Interviewer: The target is a phage integrase family protein from an unclassified Streptomyces, possibly a single domain of it.

Target sequence: MTQVEQPANLNRWTDSAARLITLILIRCGLRVSDACTIQFDCLLHDGQGAPYLRYFNKMSREAAVPIDEEIETEIRAQQQRILQRWPDGNPHLFPRLKGNADGTRHSYR

Starting nanobody, numbered sequentially: QVQLQESGGGLVQAGGSLRLSCAASGRTFRLYSMGWFRQAPGKEREFVATISSSGSSTYYTDSVKGRFTISRDNAKNTVYLQMNSLKPDDTAVYYCAAGEPGVALRGNPEEAKYWGQGTQVTVSS

This is the structural model for those sequences.
């Protein structure tokens, strides 16, 4: 039996990523373009352990915003989803996925 | 879990060059933000350079910008520090470090989770 990626599996990934991007836009006030280009290694902690989200702004300058535990938890969940699909890593927190036209896996490893 | 082993340290005259290497164990090397830190006698360990897990972002402390270049080869599980125009003030033990997967390794040694044993760099006048 050919293993094919079903539309429901692609929709779950897309829904999870869209939910997290939306949380970042609402809670952190980032521009959509800045949120969509967040790197995989985007978490920072200060000397007291408080979490921050690192991103690069329009000027390609590094910036960081404080985040709460919910956002940090959701970011770590996204990082785990990325590692399931790319065990060797991926540079992006929100990698683009190639779609399946006929159920053949084209973009996944 | 990653194990780190530095090499390439030594004695060099001011103005000279050295290339440090850091071999990392395991195929999961691509998950880690990596960096070089250094510690001179009597001083706290300080940030030198860091590189993101993909290699797409690099950062340097001000005193080494333009002289040092960090790079990585994910196929060889190795991070490099090319050190040019060395100065006596660069004399230190240089440590390779890795952060947690997903966590940026920036100028604070507390961000590093894994450390190598260090390699001595001595720059003579």
């Amino acid at each position: 039996m050919t293993q094919v990626e079903q539309p429901a599996n692609l929709n779950r990934w897309t829904d999870s990523a869209a939910r997290l991007i939306t949380l970042i836009l609402i809670r952190c006030g980032l521009r959509v373009s800045d949120a969509c280009t967040i790197q995989f290694d985007c978490l920072l902690h200060d000397g007291q352990g408080a979490p921050y989200l690192r991103y690069f702004n329009k000027m390609s300058r590094e910036a960081a915003v404080p985040i709460d535990e919910e956002i940090e938890t959701e970011i770590r969940a996204q990082q785990q989803r990325i590692l399931q699909r790319w065990p060797d890593g991926n540079p992006h927190l929100f990698p683009r996925l190639k779609g399946n036209a006929d159920g053949t896996r084209h973009s996944y490893r | 879990q990653v194990q780190l082993q530095e090499s390439g340290g030594g004695l060099v005259q001011a103005g000279g060059s050295l290339r440090l290497s850091c071999a990392a164990s395991g195929r999961t090397f691509r998950l880690y933000s990596m960096g070089w830190f250094r510690q001179a006698p009597g001083k706290e360990r300080e940030f030198v350079a860091t590189i993101s897990s993909s290699g797409s972002s690099t950062y340097y402390t001000d005193s080494v910008k333009g002289r040092f270049t960090i790079s990585r080869d994910n196929a060889k599980n190795t991070v490099y520090l090319q050190m040019n125009s060395l100065k006596p003030d660069d004399t230190a033990v240089y440590y390779c470090a890795a952060g947690e997967p997903g966590v940026a390794l920036r100028g604070n040694p507390e961000e590093a989770k894994y450390w190598g044993q260090g390699t001595q760099v001595t720059v003579s006048s």

Designer: Nothing here is measured; all structures and outcomes are computed predictions.

Interviewer: Would mutating glutamate 100 to tryptophan and arginine 106 to lysine, in CDR3, make the binder better?

Designer: Probably not; it looks far worse, with no reliable pose. The original residues form salt bridges with the target's Arg76 and Glu62, respectively. Tryptophan removes a charge and lysine shortens the reach, so either could be responsible.

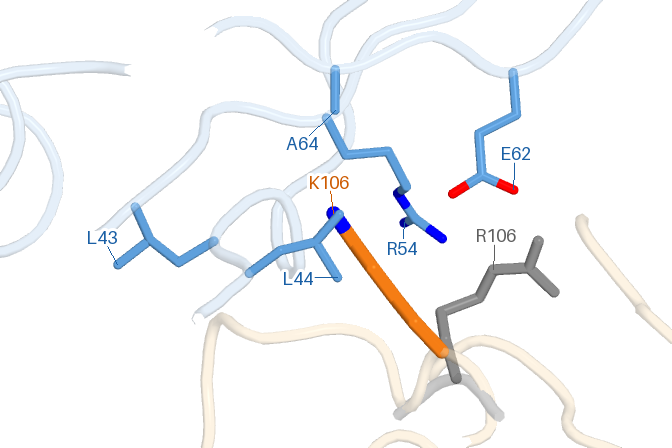
Arginine 106 to lysine, overlaid on the starting pose near target Leu44 and Glu62, with the old side chain gray, the new orange and the target blue. Throughout, dashed lines are the polar contacts of just the one model drawn; only those that persist from model to model count as bonds in the text.

Interviewer: Is alanine 104 to leucine, in CDR3, likely to make it stickier?

Designer: Yes, predicted stickier, and it becomes the template. Leucine keeps the backbone hydrogen bond to target Leu43 and the contact with Leu44, and also reaches Arg54, plausibly burying more surface. Elsewhere, binder Tyr59 gains a hydrogen bond to target Glu62, while binder Ser57 loses its bond to Gln39.

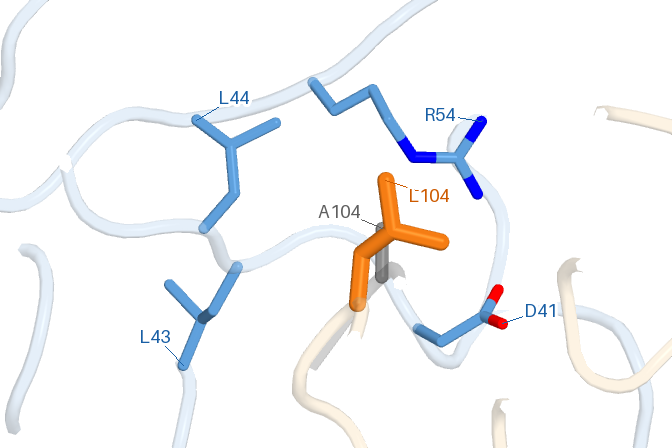
Alanine 104 to leucine beside target Leu43, Leu44 and Arg54.

Interviewer: Could serine 33 to alanine, in CDR1, tighten the hold?

Designer: No, the predicted hold stays similar, and the template stands. Both residues only graze target Asp41, so the hydroxyl seems dispensable.

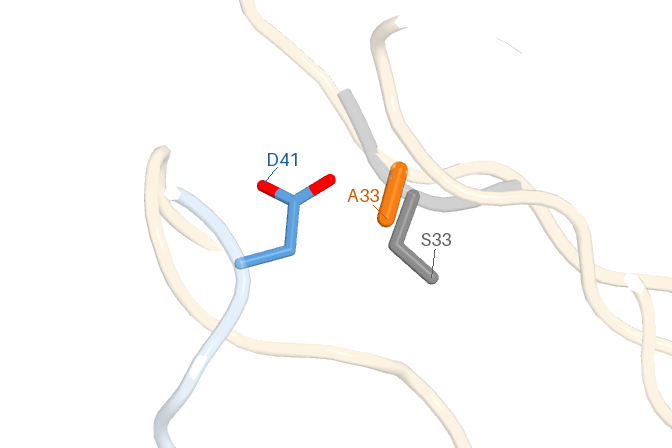
Serine 33 to alanine near target Asp41.

Interviewer: Would a candidate with tyrosine 59 to lysine in CDR2, glycine 102 to leucine and valine 103 to lysine in CDR3 be stronger or weaker?

Designer: Much weaker, it seems, with no convincing pose. Binder Gly102 normally hydrogen-bonds through its backbone to target Cys42, Leu43 and Gln79, where leucine may not fit. The lysines also replace residues touching target Glu62 and Leu43, so the cause is unclear.

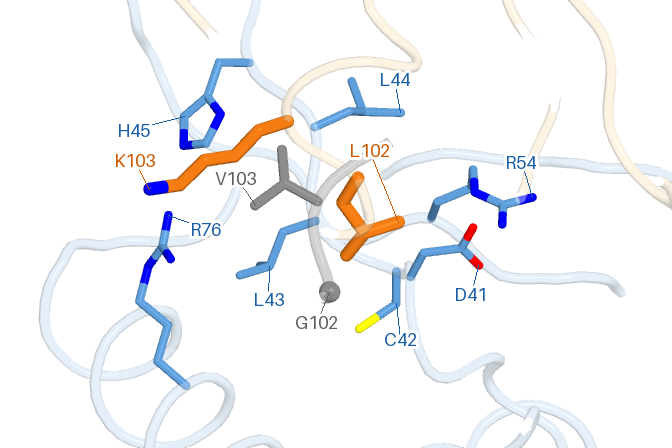
Glycine 102 to leucine and valine 103 to lysine, overlaid on the template near target Cys42, Leu43 and His45.

Interviewer: Would glycine 102 to valine with arginine 106 to tyrosine improve it?

Designer: Probably not; it looks far worse and has no dependable placement. In this template, binder Arg106 merely brushes target His45, so I suspect the branched valine crowds the backbone pairing.

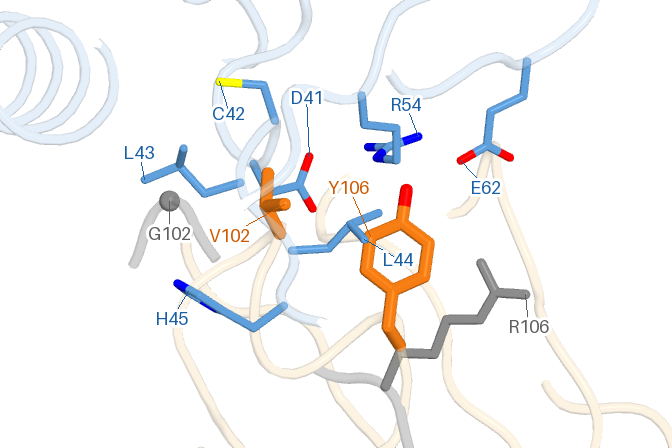
Glycine 102 to valine and arginine 106 to tyrosine, overlaid on the template near target Leu43, His45 and Glu62.

Interviewer: Are leucine 31 to histidine in CDR1, proline 101 to tryptophan and valine 103 to methionine in CDR3 likely to add stickiness?

Designer: No, likely unchanged, so we keep the template. Histidine adds hydrogen bonds to the target backbone at Pro87 and Gly89. Tryptophan extends beyond Phe40 to Arg76, Gln79, Gln80 and Leu83, and methionine beyond Leu43 to Leu44 and His45. But binder Gly102 loses its bond to Leu43, perhaps offsetting those gains.

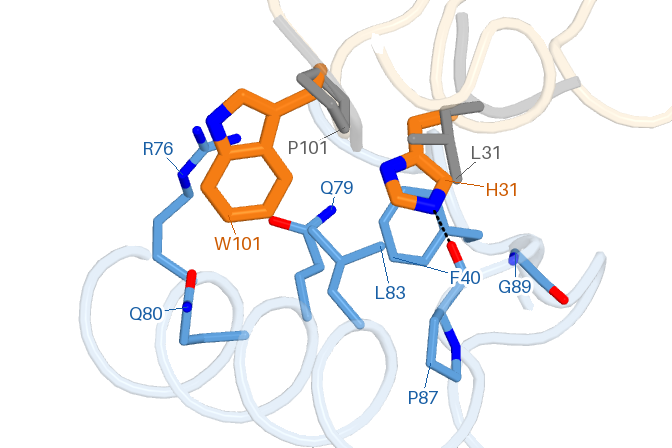
Leucine 31 to histidine and proline 101 to tryptophan near target Phe40, Leu83 and Pro87.

Interviewer: Could glycine 102 to threonine with valine 103 to alanine give a tighter hold?

Designer: No, a far looser hold is predicted, without a trustworthy pose. Threonine may obstruct the backbone pairing, while alanine offers target Leu43 less hydrophobic surface.

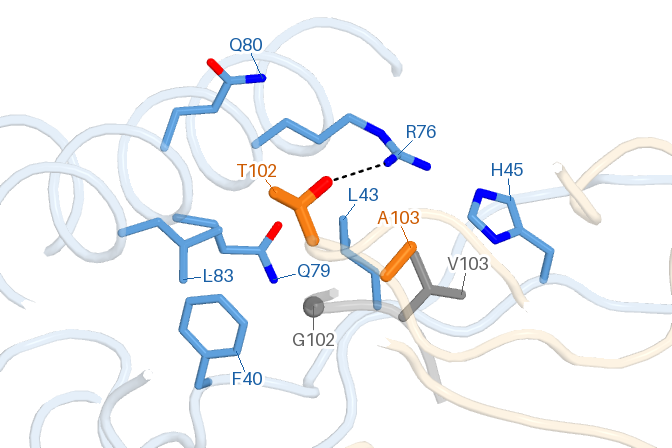
Glycine 102 to threonine and valine 103 to alanine near target Phe40, Leu43 and Gln79.

Interviewer: Is the candidate stronger or weaker with serine 52 to asparagine, in CDR2, and valine 103 to proline?

Designer: Far weaker, it seems; no clear pose emerges. The serine has little contact with target Asp41 and Arg54, while the valine rests on Leu43. Proline could distort the neighbouring backbone bonds, though asparagine may contribute.

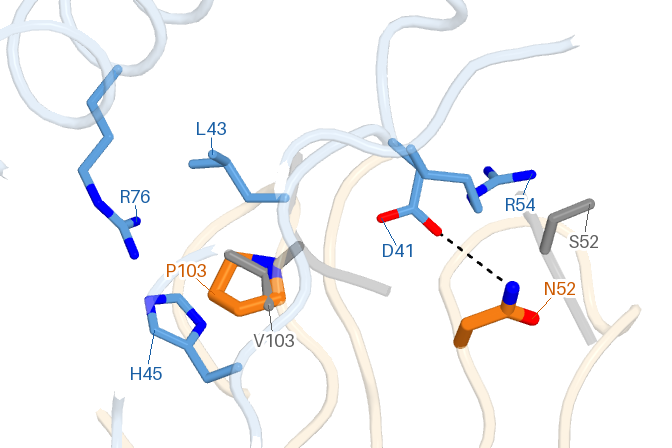
Valine 103 to proline and serine 52 to asparagine near target Asp41, Leu43 and Arg54.

Interviewer: Would serine 56 to aspartate and serine 57 to asparagine, in CDR2, plus glycine 102 to glutamate make it better?

Designer: Probably not; it looks far worse, and its placement is uncertain. The serines hydrogen-bond to target Gln39 and Arg54, respectively. Those bonds may suffer, and glutamate brings bulk and charge to the backbone pairing.

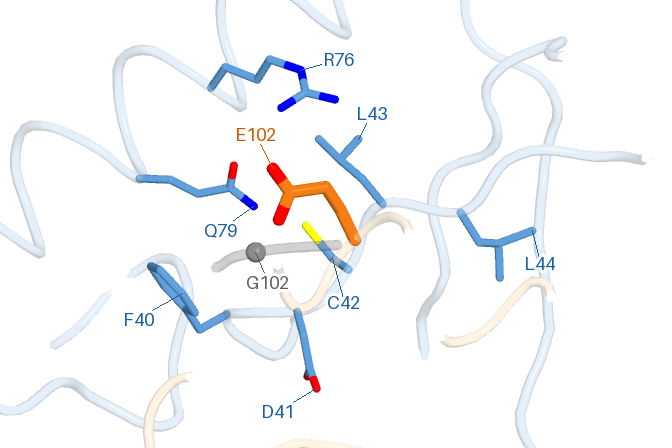
Glycine 102 to glutamate, overlaid on the template near target Cys42, Leu43 and Gln79.

Interviewer: Is glycine 102 to proline alone likely to make it stickier?

Designer: No, likely far less sticky, with no reliable pose. This isolates the position. Proline lacks a backbone NH and restricts the loop's shape, which probably prevents pairing with target Cys42 and Leu43.

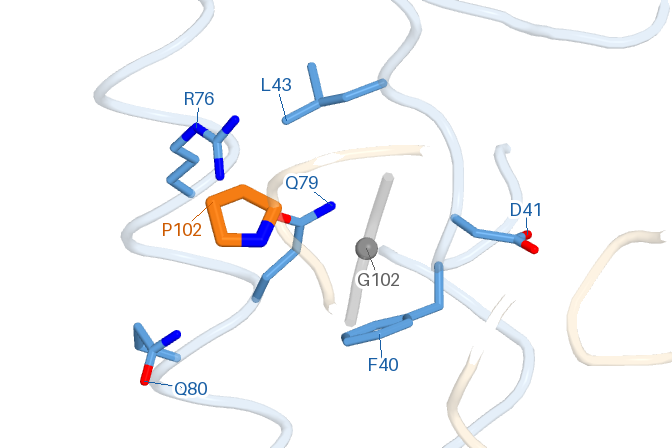
Glycine 102 to proline, overlaid on the template near target Phe40, Leu43 and Gln79.

Interviewer: Could leucine 31 to tyrosine, serine 52 to aspartate and glycine 102 to lysine tighten the hold?

Designer: No, the predicted hold is much looser, and the pose unresolved. Losing the glycine is again suspect, although the new aspartate could also repel target Asp41. This says little about the tyrosine.

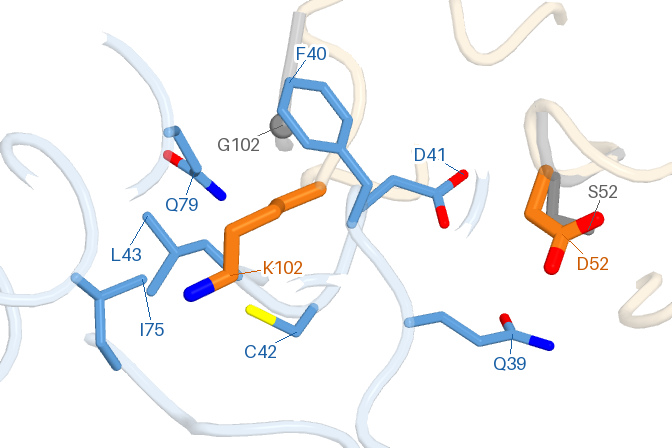
Glycine 102 to lysine and serine 52 to aspartate, overlaid on the template near target Asp41, Cys42 and Gln79.

Interviewer: Would leucine 31 to tyrosine with serine 33 to alanine make a stronger or weaker candidate?

Designer: Stronger, it seems, and both enter the template. Tyrosine retains leucine's contacts with target Leu83 and Gly89, adds Pro87 and Asp88, and hydrogen-bonds to Pro87's backbone. Alanine still only skims Asp41 and was neutral alone, so tyrosine probably supplies the gain.

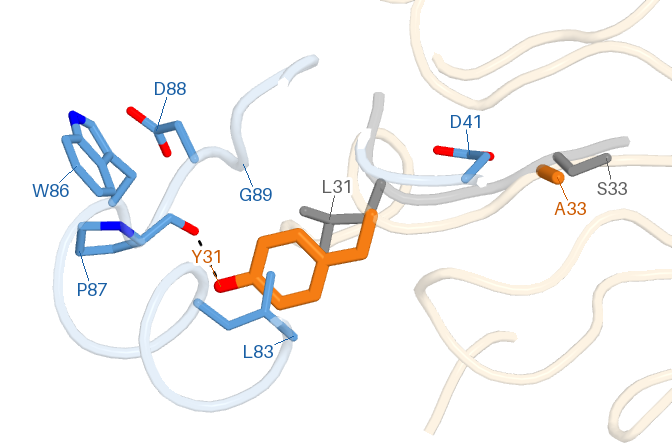
Leucine 31 to tyrosine and serine 33 to alanine near target Asp41, Leu83 and Pro87.

Interviewer: Would alanine 33 to valine make the binder better?

Designer: Probably not; it looks far worse, with no credible pose. Alanine's faint contact with target Asp41 doesn't explain that. Since serine also fits, perhaps there is room only for small residues.

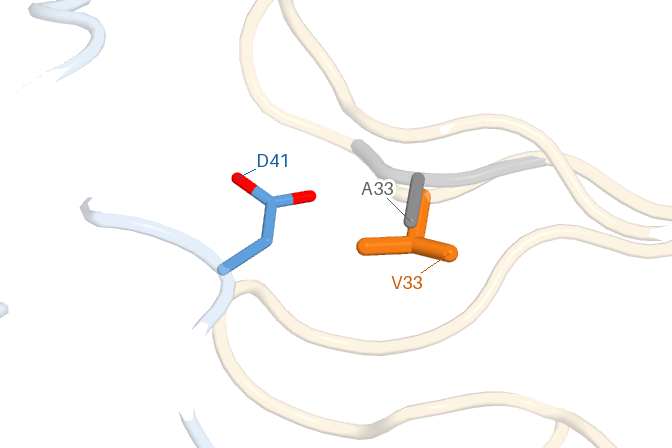
Alanine 33 to valine, overlaid on the template near target Asp41.

Interviewer: Are serine 56 to tyrosine, proline 101 to isoleucine and leucine 105 to phenylalanine, also in CDR3, likely to make it stickier?

Designer: Yes, predicted stickier, and all three join the template. Tyrosine trades a hydrogen bond to target Gln39 for packing against Pro91, a good partner for aromatic rings. Isoleucine covers Phe40 and Leu83 as proline does, and neither residue at 105 makes steady contact. The credit can't be divided.

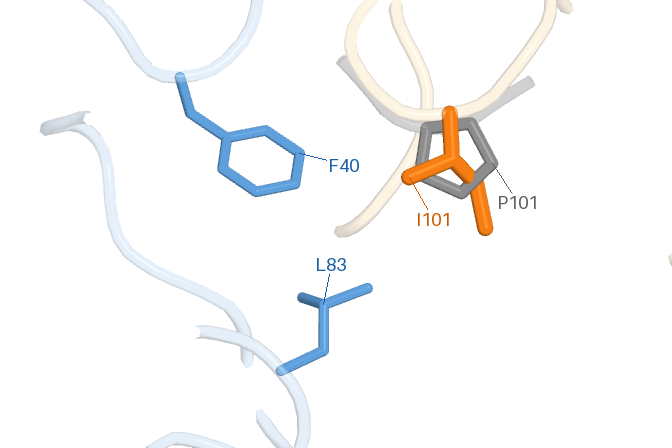
Proline 101 to isoleucine beside target Phe40 and Leu83.

Interviewer: Could tyrosine 31 to phenylalanine with tyrosine 56 to serine give a tighter hold?

Designer: No, a looser hold is predicted. Phenylalanine keeps target Leu83 and Gly89 but loses Pro87, including the hydrogen bond. Serine regains Gln39 but gives up Pro91. Either loss could matter, and both tyrosines stay.

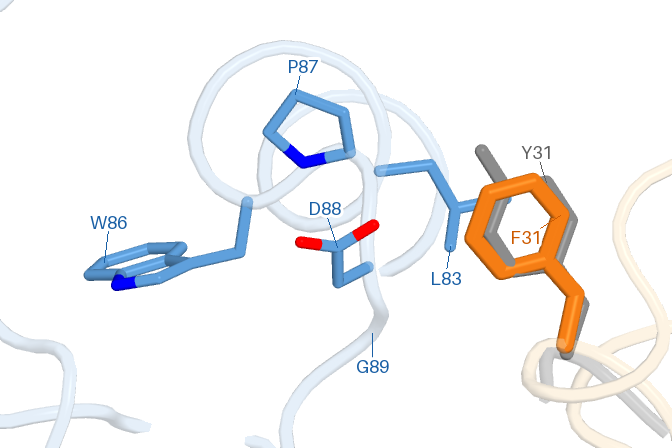
Tyrosine 31 to phenylalanine near target Leu83, Pro87 and Gly89.

Interviewer: Would arginine 30 to threonine, in CDR1, with glutamate 100 to aspartate be stronger or weaker?

Designer: Neither; it seems equivalent, so the template stays. Threonine replaces a salt bridge to target Asp88 with a hydrogen bond to its backbone, and aspartate preserves the bridge to Arg76.

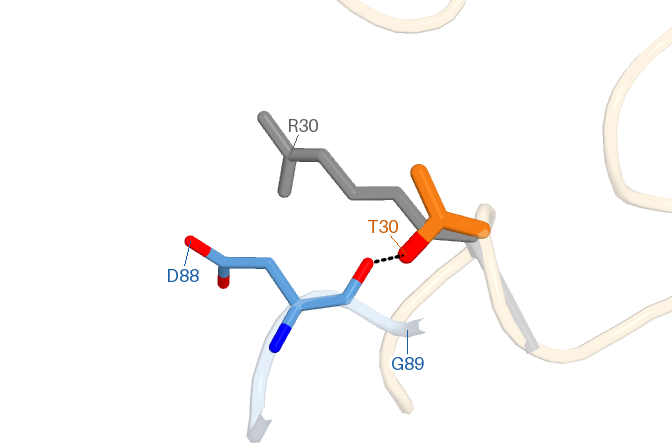
Arginine 30 to threonine near target Asp88 and Gly89.

Interviewer: Would tyrosine 31 to asparagine, with serine 53 to leucine and tyrosine 59 to isoleucine in CDR2, improve it?

Designer: Probably not; it looks far worse. Asparagine hydrogen-bonds to the target backbone at Pro87 and Gly89, but packs less. Leucine reaches Phe40 yet loses serine's side-chain bond to Asp41. Isoleucine abandons Arg54 and Glu62, although binder Ser57 picks them up. Binder Arg106's salt bridge and the packing against target Pro91 also vanish, suggesting widespread disruption.

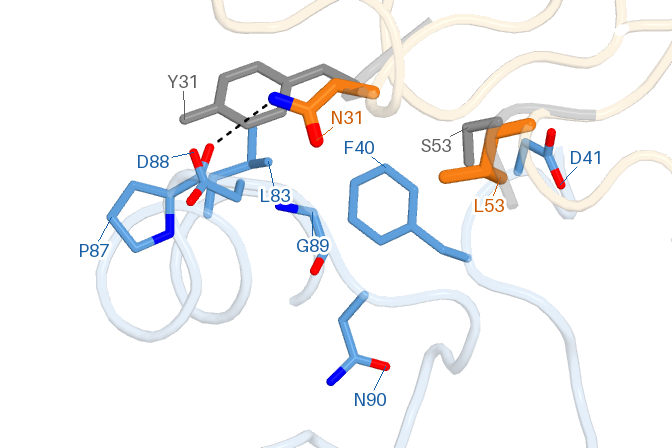
Tyrosine 31 to asparagine and serine 53 to leucine near target Phe40, Asp41 and Pro87.

Interviewer: Which design comes out best?

Designer: The template carrying Tyr31, Ala33, Tyr56, Ile101, Leu104 and Phe105. It is predicted to be far better than the start, with a confidently modelled interface.

Final sequence: QVQLQESGGGLVQAGGSLRLSCAASGRTFRYYAMGWFRQAPGKEREFVATISSSGYSTYYTDSVKGRFTISRDNAKNTVYLQMNSLKPDDTAVYYCAAGEIGVLFRGNPEEAKYWGQGTQVTVSS

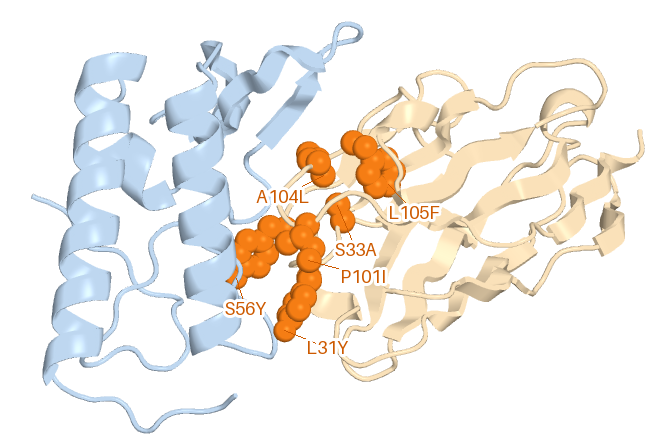
The final complex, with the target pale blue, the binder pale orange and the mutated side chains as orange spheres.

Interviewer: What does this target want from a binder?

Designer: The predictions favor CDR3 backbone pairing with target Cys42 and Leu43, through binder Gly102 and Leu104. Around it they favor hydrophobic side chains: position 101 against target Phe40 and Leu83, 103 against Leu43, and leucine at 104 reaching Arg54.

The best model also sets binder Tyr31 and Tyr56 against target Pro87 and Pro91, while binder Ser53 hydrogen-bonds to Asp41 and Tyr59 to Arg54 and Glu62. An acid at binder position 100 meets target Arg76, and binder Arg106 meets Glu62, though neither is tested alone.

The predictions argue against valine at 33 and against replacing Gly102: every candidate doing so fares far worse, though only proline is tried by itself. Extra contacts may achieve little if they cost the backbone pairing.